# A nanobody against a glutamyl-tRNA reductase dimerisation domain protein

The target is a tetrapyrrole biosynthesis glutamyl-tRNA reductase dimerisation domain-containing protein from the TACK group.

Target sequence: MLIIQCISVQQTLLKEIEESRTWIDREKEETTYKRDLQKRIELINWVLENMKNPDIQPCPLIESKMNEIIDKINQTDSILKADKLHSELRILDWILYQVCINEK

Starting nanobody, numbered sequentially along its chain: QVQLQESGGGLVQPGGSLRLSCAASGSTSNIDAMGWYRQDPGKGRELVALIFGSGRTLYAGSVKGRFTISRDNAKNTVYLEMSSLKPEDTAVYYCNAEVEVEPLRYVNFWGQGTQVTVSS

In silico complex, binder last:
């Protein structure tokens, strides 16, 4: 049943937020690691919020975001900005794997 | 430690096709993603295509519909099928492998590059 499937995915995503917060609390300095953990929480929350709307299909939503990011990587001259965007792609791939069956 | 070896570059006319290959060797079990980048001298590397461990593929807008990335897991080899080639696709093409060494921390390995030249 879709309700049971949604609860399982939501629980998986919420667990990852909790783990990310634990790692952030241990990171005393402002590092790229901490930045990326904060972004992970942000992106998971973004997916969870959009999943509340039954008109939104989460897999196409995440795929569209990833396509935007690859183009942004190629448009920026900033090494730091590009690194952050690469991290966002990896985070979104993980979320997509959790939310969707990834068939080519 | 991952070593990457590209092959398949060359000279081709506009509208032509090429297939690039990248064989990975060494400690390949922890490769998280592989991809192709390209670069003109004096410019930054452009991300062309990625393939993740999940099988998910992504393409730069400039090559979408013309290029296809694929992976043979048995051979630890990634391919880039390039069709409808244009002069602006001329570049050195580099294979990349990303290994996650800690949560959200990645090390990148690069090949030596293979030249693709599209010219009449």
């Amino acid at each position: 049943m879709l309700i049971i499937q949604c609860i399982s995915v939501q629980q998986t995503l919420l667990k990852e937020i909790e783990e990310s917060r634990t790692w952030i609390d241990r990171e005393k300095e402002e590092t790229t690691y901490k930045r990326d953990l904060q972004k992970r929480i942000e992106l998971i929350n973004w997916v969870l919020e959009n999943m509340k709307n039954p008109d939104i299909q989460p897999c196409p939503l995440i795929e569209s975001k990833m396509n935007e990011i690859i183009d942004k990587i190629n448009q920026t001259d900033s090494i730091l900005k590009a690194d952050k965007l690469h991290s966002e792609l990896r985070i979104l791939d993980w979320i997509l794997y959790q939310v969707c069956i990834n068939e080519k | 430690q991952v070593q990457l070896q590209e092959s398949g570059g060359g000279l081709v006319q506009p509208g032509g096709s090429l297939r690039l290959s990248c064989a990975a060797s060494g400690s390949t079990s922890n490769i998280d993603a592989m991809g192709w980048y390209r670069q003109d001298p004096g410019k930054g590397r452009e991300l062309v295509a990625l393939i993740f461990g999940s099988g998910r593929t992504l393409y730069a807008g400039s090559v979408k519909g013309r290029f296809t990335i694929s992976r043979d897991n048995a051979k630890n080899t990634v391919y880039l099928e390039m069709s409808s080639l244009k002069p602006e696709d001329t570049a050195v093409y580099y294979c990349n492998a990303e290994v996650e060494v800690e949560p959200l921390r990645y090390v990148n390995f690069w090949g030596q590059g293979t030249q693709v030249t599209v010219s009449s």

All structures and binding effects here are computed predictions, not measurements.

## CDR3 and CDR2 at the target's helices

The first design edits the binder's CDR3: Pro103 to Leu, Leu104 to Gly and Tyr106 to Asn. On the target, Pro103 grazes Tyr33, Leu104 packs against Tyr33, Leu37 and Arg40, and Tyr106 rests on Arg90. Predicted outcome: essentially no change in affinity. Leu103 now packs on Tyr33 and Asn106 still meets Arg90, while Gly104 gives up most contact. Gains and losses may cancel, and the start remains the working design.

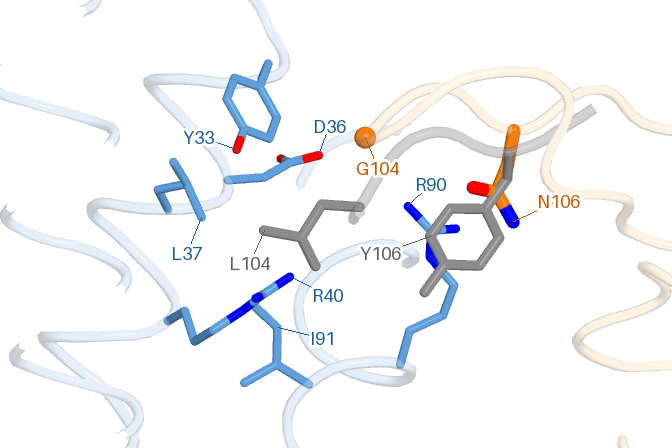
Leu104 to Gly and Tyr106 to Asn near target Tyr33, Leu37, Arg40 and Arg90, with old side chains gray, new ones orange and target residues blue. Dashes in these pictures mark polar contacts in a single prediction; a bond that most other predictions lack is treated as absent in the text.

In CDR2, Ser54 hydrogen-bonds to the target's Asp93. For the Ser54 to Thr variant, predicted affinity stays level. Threonine keeps the bond and adds packing on target Asp93 and Tyr97, apparently too little to matter. The edit is not kept.

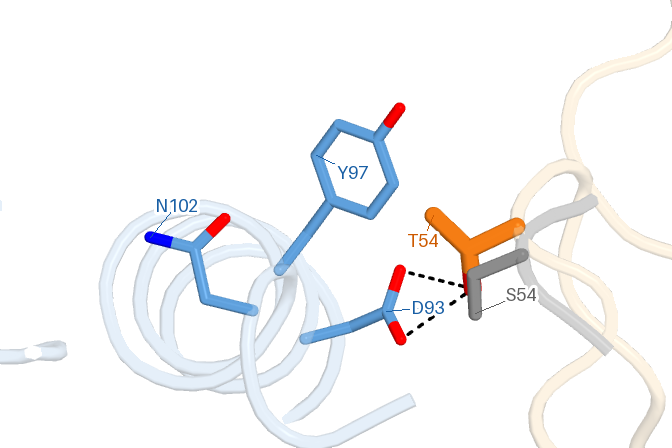
Ser54 to Thr beside target Asp93 and Tyr97.

Next, Ser54 to Asn alters the same hydrogen-bond donor, and Arg105 to Val replaces a CDR3 residue lying against the target's Tyr33. Due to these edits, the predicted interaction is severely undermined, and both are dropped. No reliable binding arrangement emerges, so contacts cannot show which is responsible.

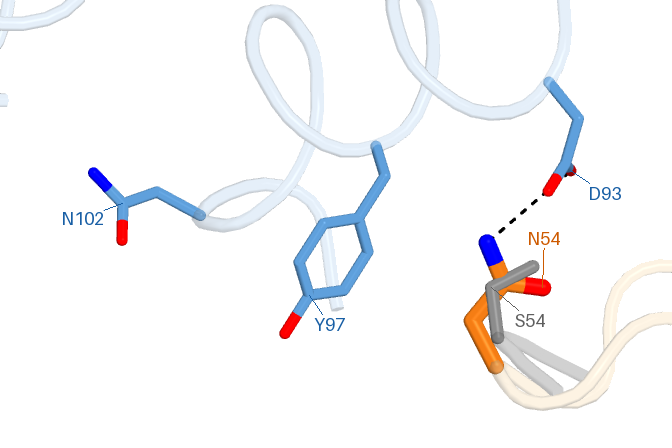
Ser54 to Asn with target Asp93 and Tyr97.

Consider Pro103 to Phe, where proline only brushes the target's Tyr33. This edit is predicted to improve binding. The ring packs against target Glu19, Trp23, Leu37 and Arg40, and its backbone hydrogen-bonds to Tyr33. Binder Arg105 also gains a salt bridge to target Glu27. A large nonpolar side chain probably fills space that proline leaves empty. This becomes the working design.

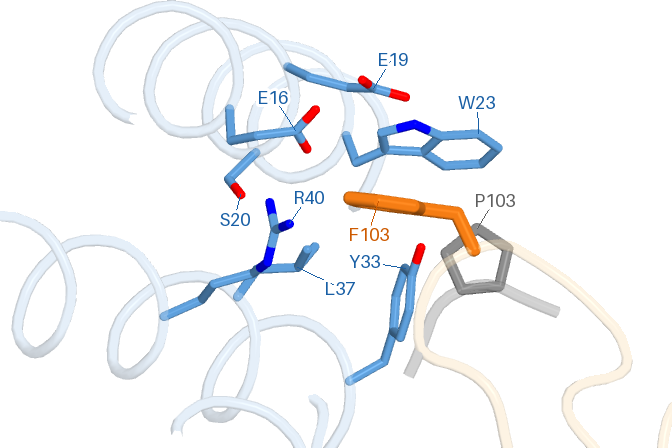
Pro103 to Phe among target Glu19, Trp23, Tyr33, Leu37 and Arg40.

## CDR2 and its neighbouring loops

The next design combines Asp32 to Asn, Ser54 to Thr and Arg56 to Ile. Asp32, in CDR1, has no stable partner, and Ser54 bonds to target Asp93. Arg56 forms a salt bridge with target Glu63 and packs on Met66 and Leu96. Predicted outcome: a gain of affinity, and all three edits are carried forward.

Asn32 skims target Arg90, Thr54 keeps its bond and adds Tyr97, and Ile56 packs on Asp93, Leu96, Tyr97 and Ile101. Covering this largely hydrophobic patch may be worth more than an exposed salt bridge, though no edit is isolated here.

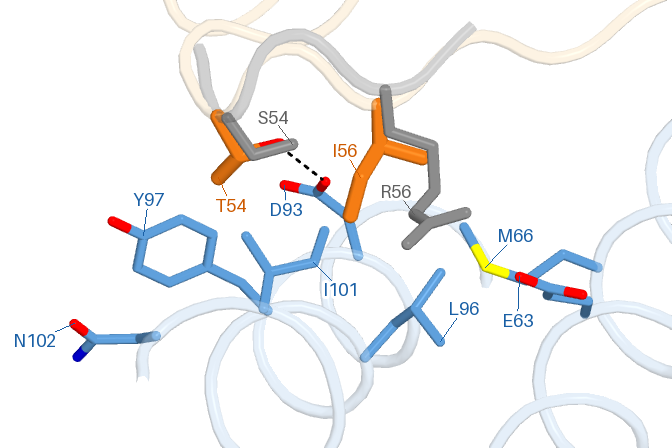
Arg56 to Ile and Ser54 to Thr near target Glu63, Asp93, Leu96, Tyr97 and Ile101.

Ile56 to Leu changes only the shape of the side chain on that patch. For this variant, predicted affinity falls. Leucine packs on target Met66 and Leu96 but loses Asp93, Tyr97 and Ile101. Isoleucine branches closer to the backbone, which seems to fit better, and it stays.

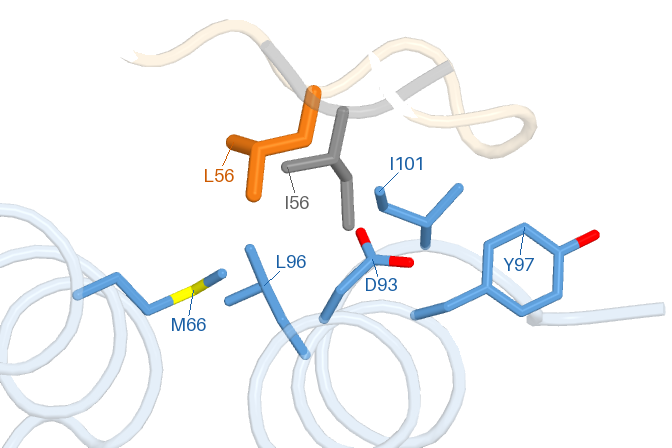
Ile56 to Leu near target Met66, Leu96, Tyr97 and Ile101.

Now take Asn32 to Glu, Leu58 to Met and Phe103 to Leu. On the target, Asn32 skims Arg90, Leu58 packs on Met66 and Leu89, and Phe103 lies against Trp23 with its backbone bonded to Tyr33. Together the edits undermine the predicted interaction and are discarded. Glu32 gains a salt bridge to Arg90, Met58 trades Leu89 for Ile70, and Leu103 keeps both partners while adding Leu37 and Arg40. These contacts do not explain the decline.

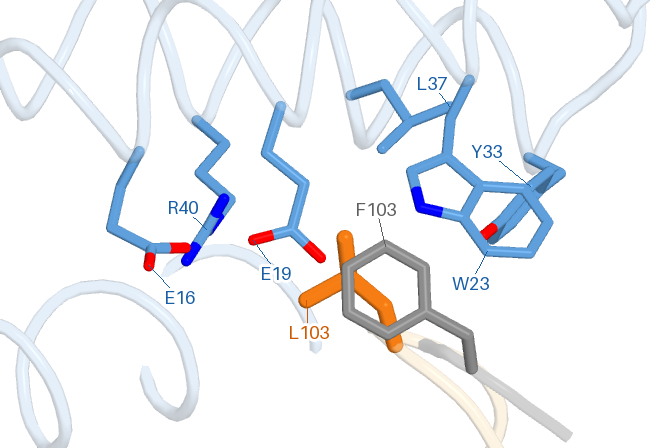
Phe103 to Leu among target Trp23, Tyr33, Leu37 and Arg40.

Consider Tyr106 to Pro, at a CDR3 position resting on the target's Arg90. Predicted binding worsens sharply, so tyrosine stays. Proline still touches Arg90, but Phe103 loses target Trp23, and CDR2 loses Leu89 and Ile101. Proline restricts the backbone and lacks an amide hydrogen, so it may distort the loop and unsettle distant contacts.

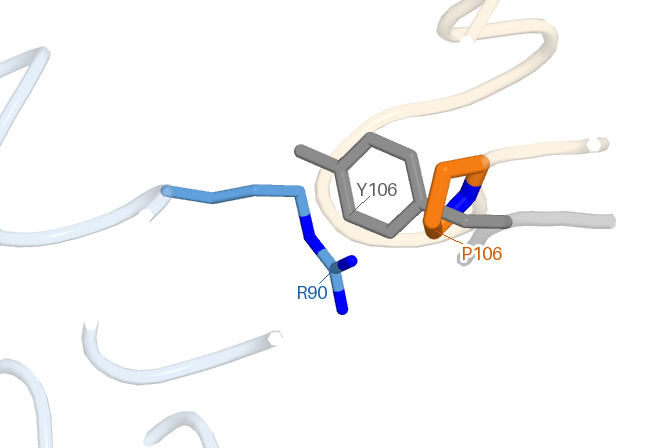
Tyr106 to Pro beside target Arg90.

Tyr59 to Leu edits a CDR2 residue that only grazes target Asn67 and Ile70. Predicted outcome: no real change in affinity. Leucine just skims Ile70, suggesting that this side chain contributes little. The working design is unchanged.

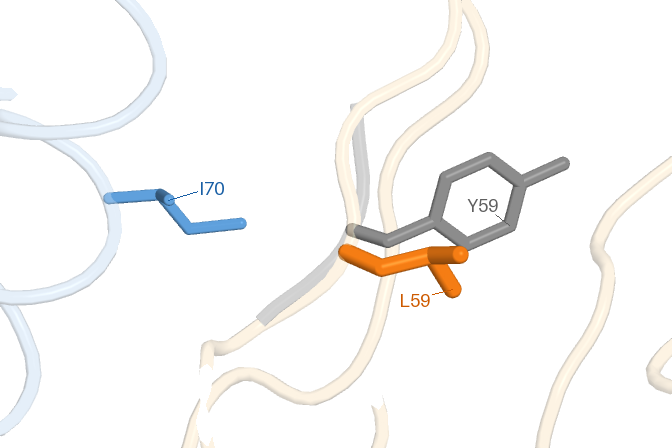
Tyr59 to Leu beside target Ile70.

## The target's Trp23 and Tyr97 patches

Ile56 to Arg, Phe103 to His and Leu104 to Gly come together. The old residues touch, respectively, the target's Leu96 and Tyr97 patch, Trp23 and Tyr33, and Arg40. For this variant, predicted affinity falls, and it is set aside. Arg56 regains Glu63 but keeps only Leu96 of its patch. His103 bonds to Tyr33 yet leaves Trp23, and Gly104 makes little contact. Losing nonpolar packing at both patches is a plausible cause.

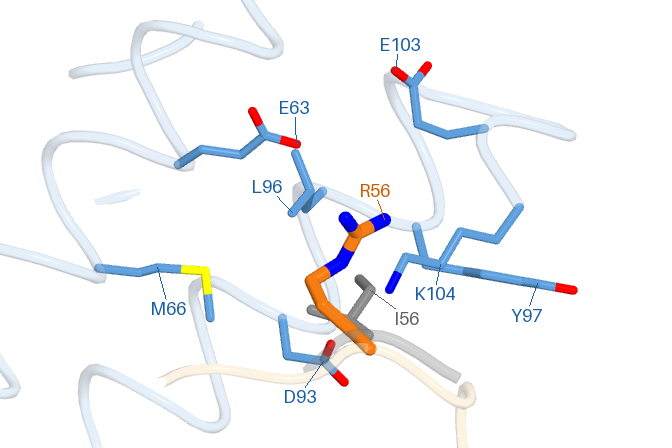
Ile56 to Arg near target Glu63, Asp93, Leu96 and Tyr97.

The next design pairs Gly53 to Met, at a CDR2 position without lasting target contact, with Leu104 to Gly, which removes the side chain on target Arg40. Due to this pair, the predicted interaction is reinforced, giving a new working design.

Met53 packs on target Tyr97 and bonds to Asp93 through its backbone, while Gly104 only brushes Tyr33 and Arg40. The whole nanobody shifts. Thr54 reaches target Leu96 and Ile101, and Asn32 settles on Arg90, as framework Glu46 and Leu47 lose packing on target Asn74, Ile70 and Ile73. Methionine may supply packing while glycine lets CDR3 adjust, but their effects cannot be separated.

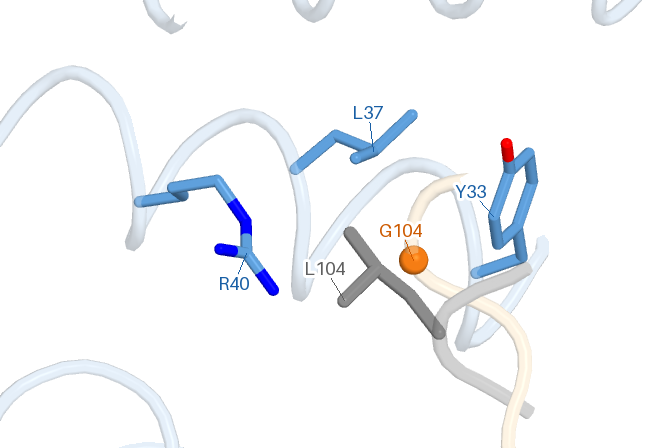
Leu104 to Gly near target Tyr33, Leu37 and Arg40.

Consider Glu102 to Leu, where the CDR3 glutamate lightly touches target Trp23. The edit is predicted to leave binding much as it is, and is not adopted. Leucine finds no stable partner, probably because this position lies outside the packed interface.

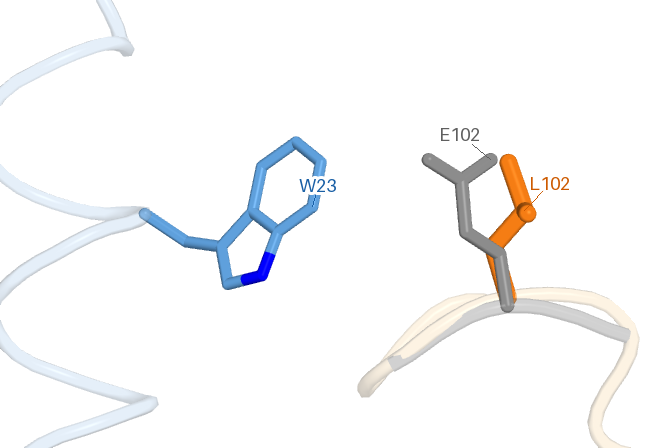
Glu102 to Leu near target Trp23.

## Polar contacts and the CDR3 loop

Leu50 to Asp, Leu58 to Ile and Arg105 to His follow. On the target, Leu50 grazes His86, Leu58 packs on Ile70 and Leu89, and Arg105 pairs with Glu27 while lying on Tyr33. Predicted outcome: a loss of affinity, so none is kept. Asp50 and Ile58 retain the old contacts, but His105, shorter and mostly uncharged, loses the salt bridge. Backbone bonds from binder Tyr59 and Gly61 to target Asn74 also disappear. Either loss could contribute.

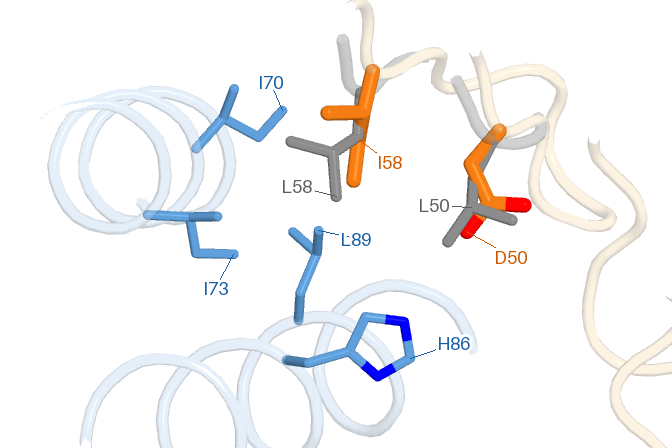
Leu58 to Ile and Leu50 to Asp near target Ile70, His86 and Leu89.

Asn32 to Ser and Glu98 to His both alter residues packed on the target's Arg90, with which Glu98 also forms a salt bridge. For this variant, predicted affinity falls, and the working design stands. His98 makes only a hydrogen bond to Arg90, Ser32 hardly reaches it, and CDR2 loses contacts around target Asp93 and Leu96. The positive arginine probably prefers an acidic partner.

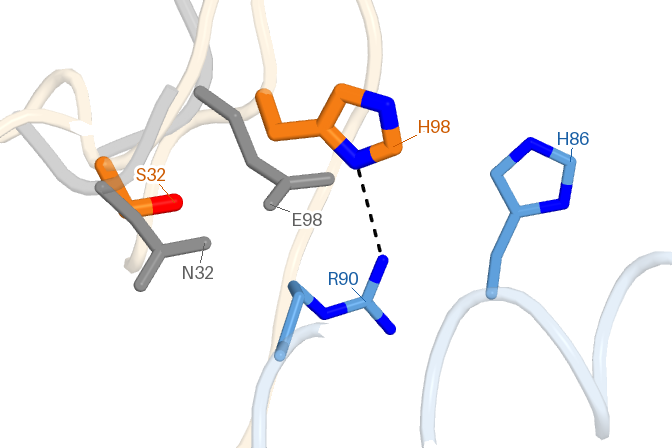
Glu98 to His and Asn32 to Ser near target His86 and Arg90.

Next come Phe103 to Val and Tyr106 to Glu. Phe103 now packs on target Glu16, Glu19, Ser20, Trp23 and Leu37, while Tyr106 bonds to Arg40 and rests on Arg90. The pair undermines the predicted interaction and is dropped. Val103 loses Glu16 and Leu37, and Glu106 loses the Arg40 bond without forming a salt bridge to Arg90. Binder Glu100 also approaches target Glu16. Reduced packing and charge repulsion may both matter.

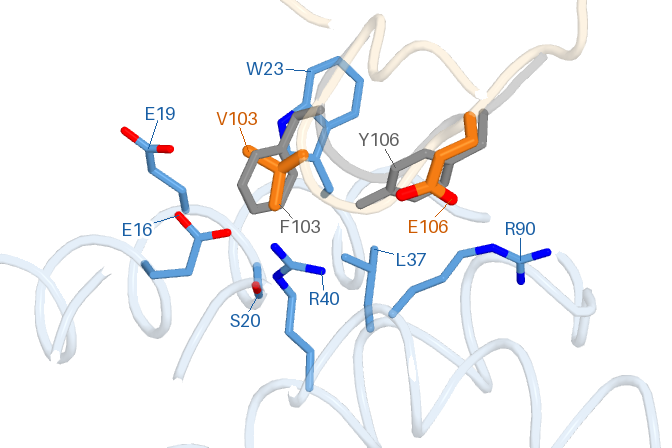
Phe103 to Val and Tyr106 to Glu near target Glu16, Trp23, Leu37, Arg40 and Arg90.

Consider Glu102 to His, again at the residue brushing target Trp23. Predicted binding is about the same, and glutamate stays. Like leucine, histidine makes no lasting contact, consistent with a peripheral position.

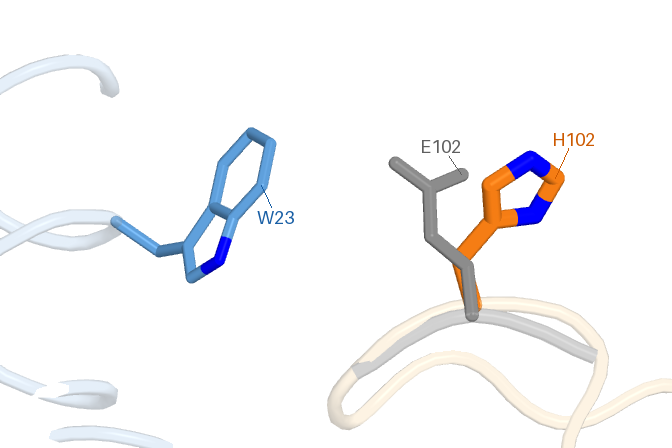
Glu102 to His near target Trp23.

Leu58 to Gln, Phe103 to Ile and Tyr106 to Ile replace the residues on target Ile70 and Leu89, on the Trp23 patch, and on Arg40 and Arg90. Predicted outcome: little change in affinity, and the edits are not adopted. Gln58 keeps only Ile70 and Ile106 just grazes Arg90. Ile103, however, covers most of phenylalanine's patch, and binder Glu100 gains a salt bridge to target Arg40, which may offset the losses.

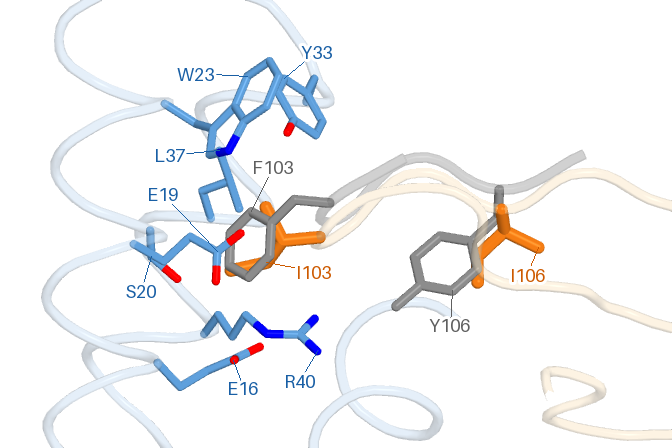
Phe103 to Ile and Tyr106 to Ile near target Glu16, Trp23, Tyr33 and Arg40.

## What the target asks of a binder

The best design carries Asp32 to Asn, Gly53 to Met, Ser54 to Thr, Arg56 to Ile, Pro103 to Phe and Leu104 to Gly. It is predicted to bind far better than the start, with a confidently modelled interface.

Final sequence: QVQLQESGGGLVQPGGSLRLSCAASGSTSNINAMGWYRQDPGKGRELVALIFMTGITLYAGSVKGRFTISRDNAKNTVYLEMSSLKPEDTAVYYCNAEVEVEFGRYVNFWGQGTQVTVSS

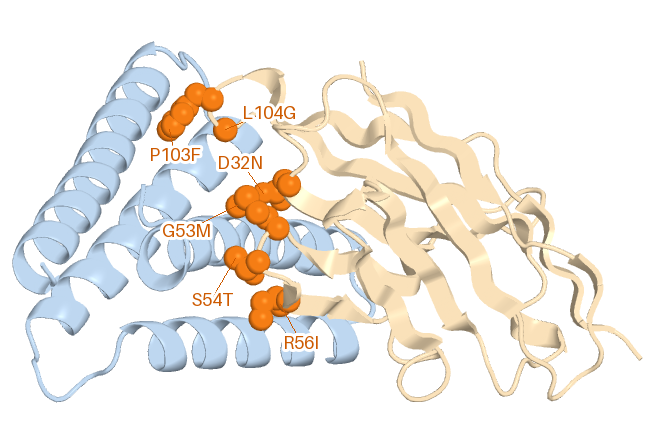
The final complex, with the target pale blue, the binder pale orange and side chains that differ from the start as orange spheres.

The predictions favor nonpolar packing at two target patches. At Trp23 and Leu37, binder position 103 needs a large hydrophobic side chain, with phenylalanine best supported. Around target Asp93, Leu96, Tyr97 and Ile101, the favored CDR2 has Met53, a small hydrogen-bond donor such as Thr54, and branched Ile56. Binder Phe52 and Leu58 extend this packing to target Leu89.

Polar contacts complete the modelled interface. The favored design pairs binder Glu98 with target Arg90, Arg105 with Glu27, and Tyr106 with Arg40, although those bonds are never tested in isolation. The side chains at binder positions 59 and 102 appear tolerant.

The predictions argue most clearly against proline at 106 and leucine at 56, and against combining Asn54 with Val105. More tentatively, they disfavor small or polar residues at 103 and removing the charge at 98 or 105.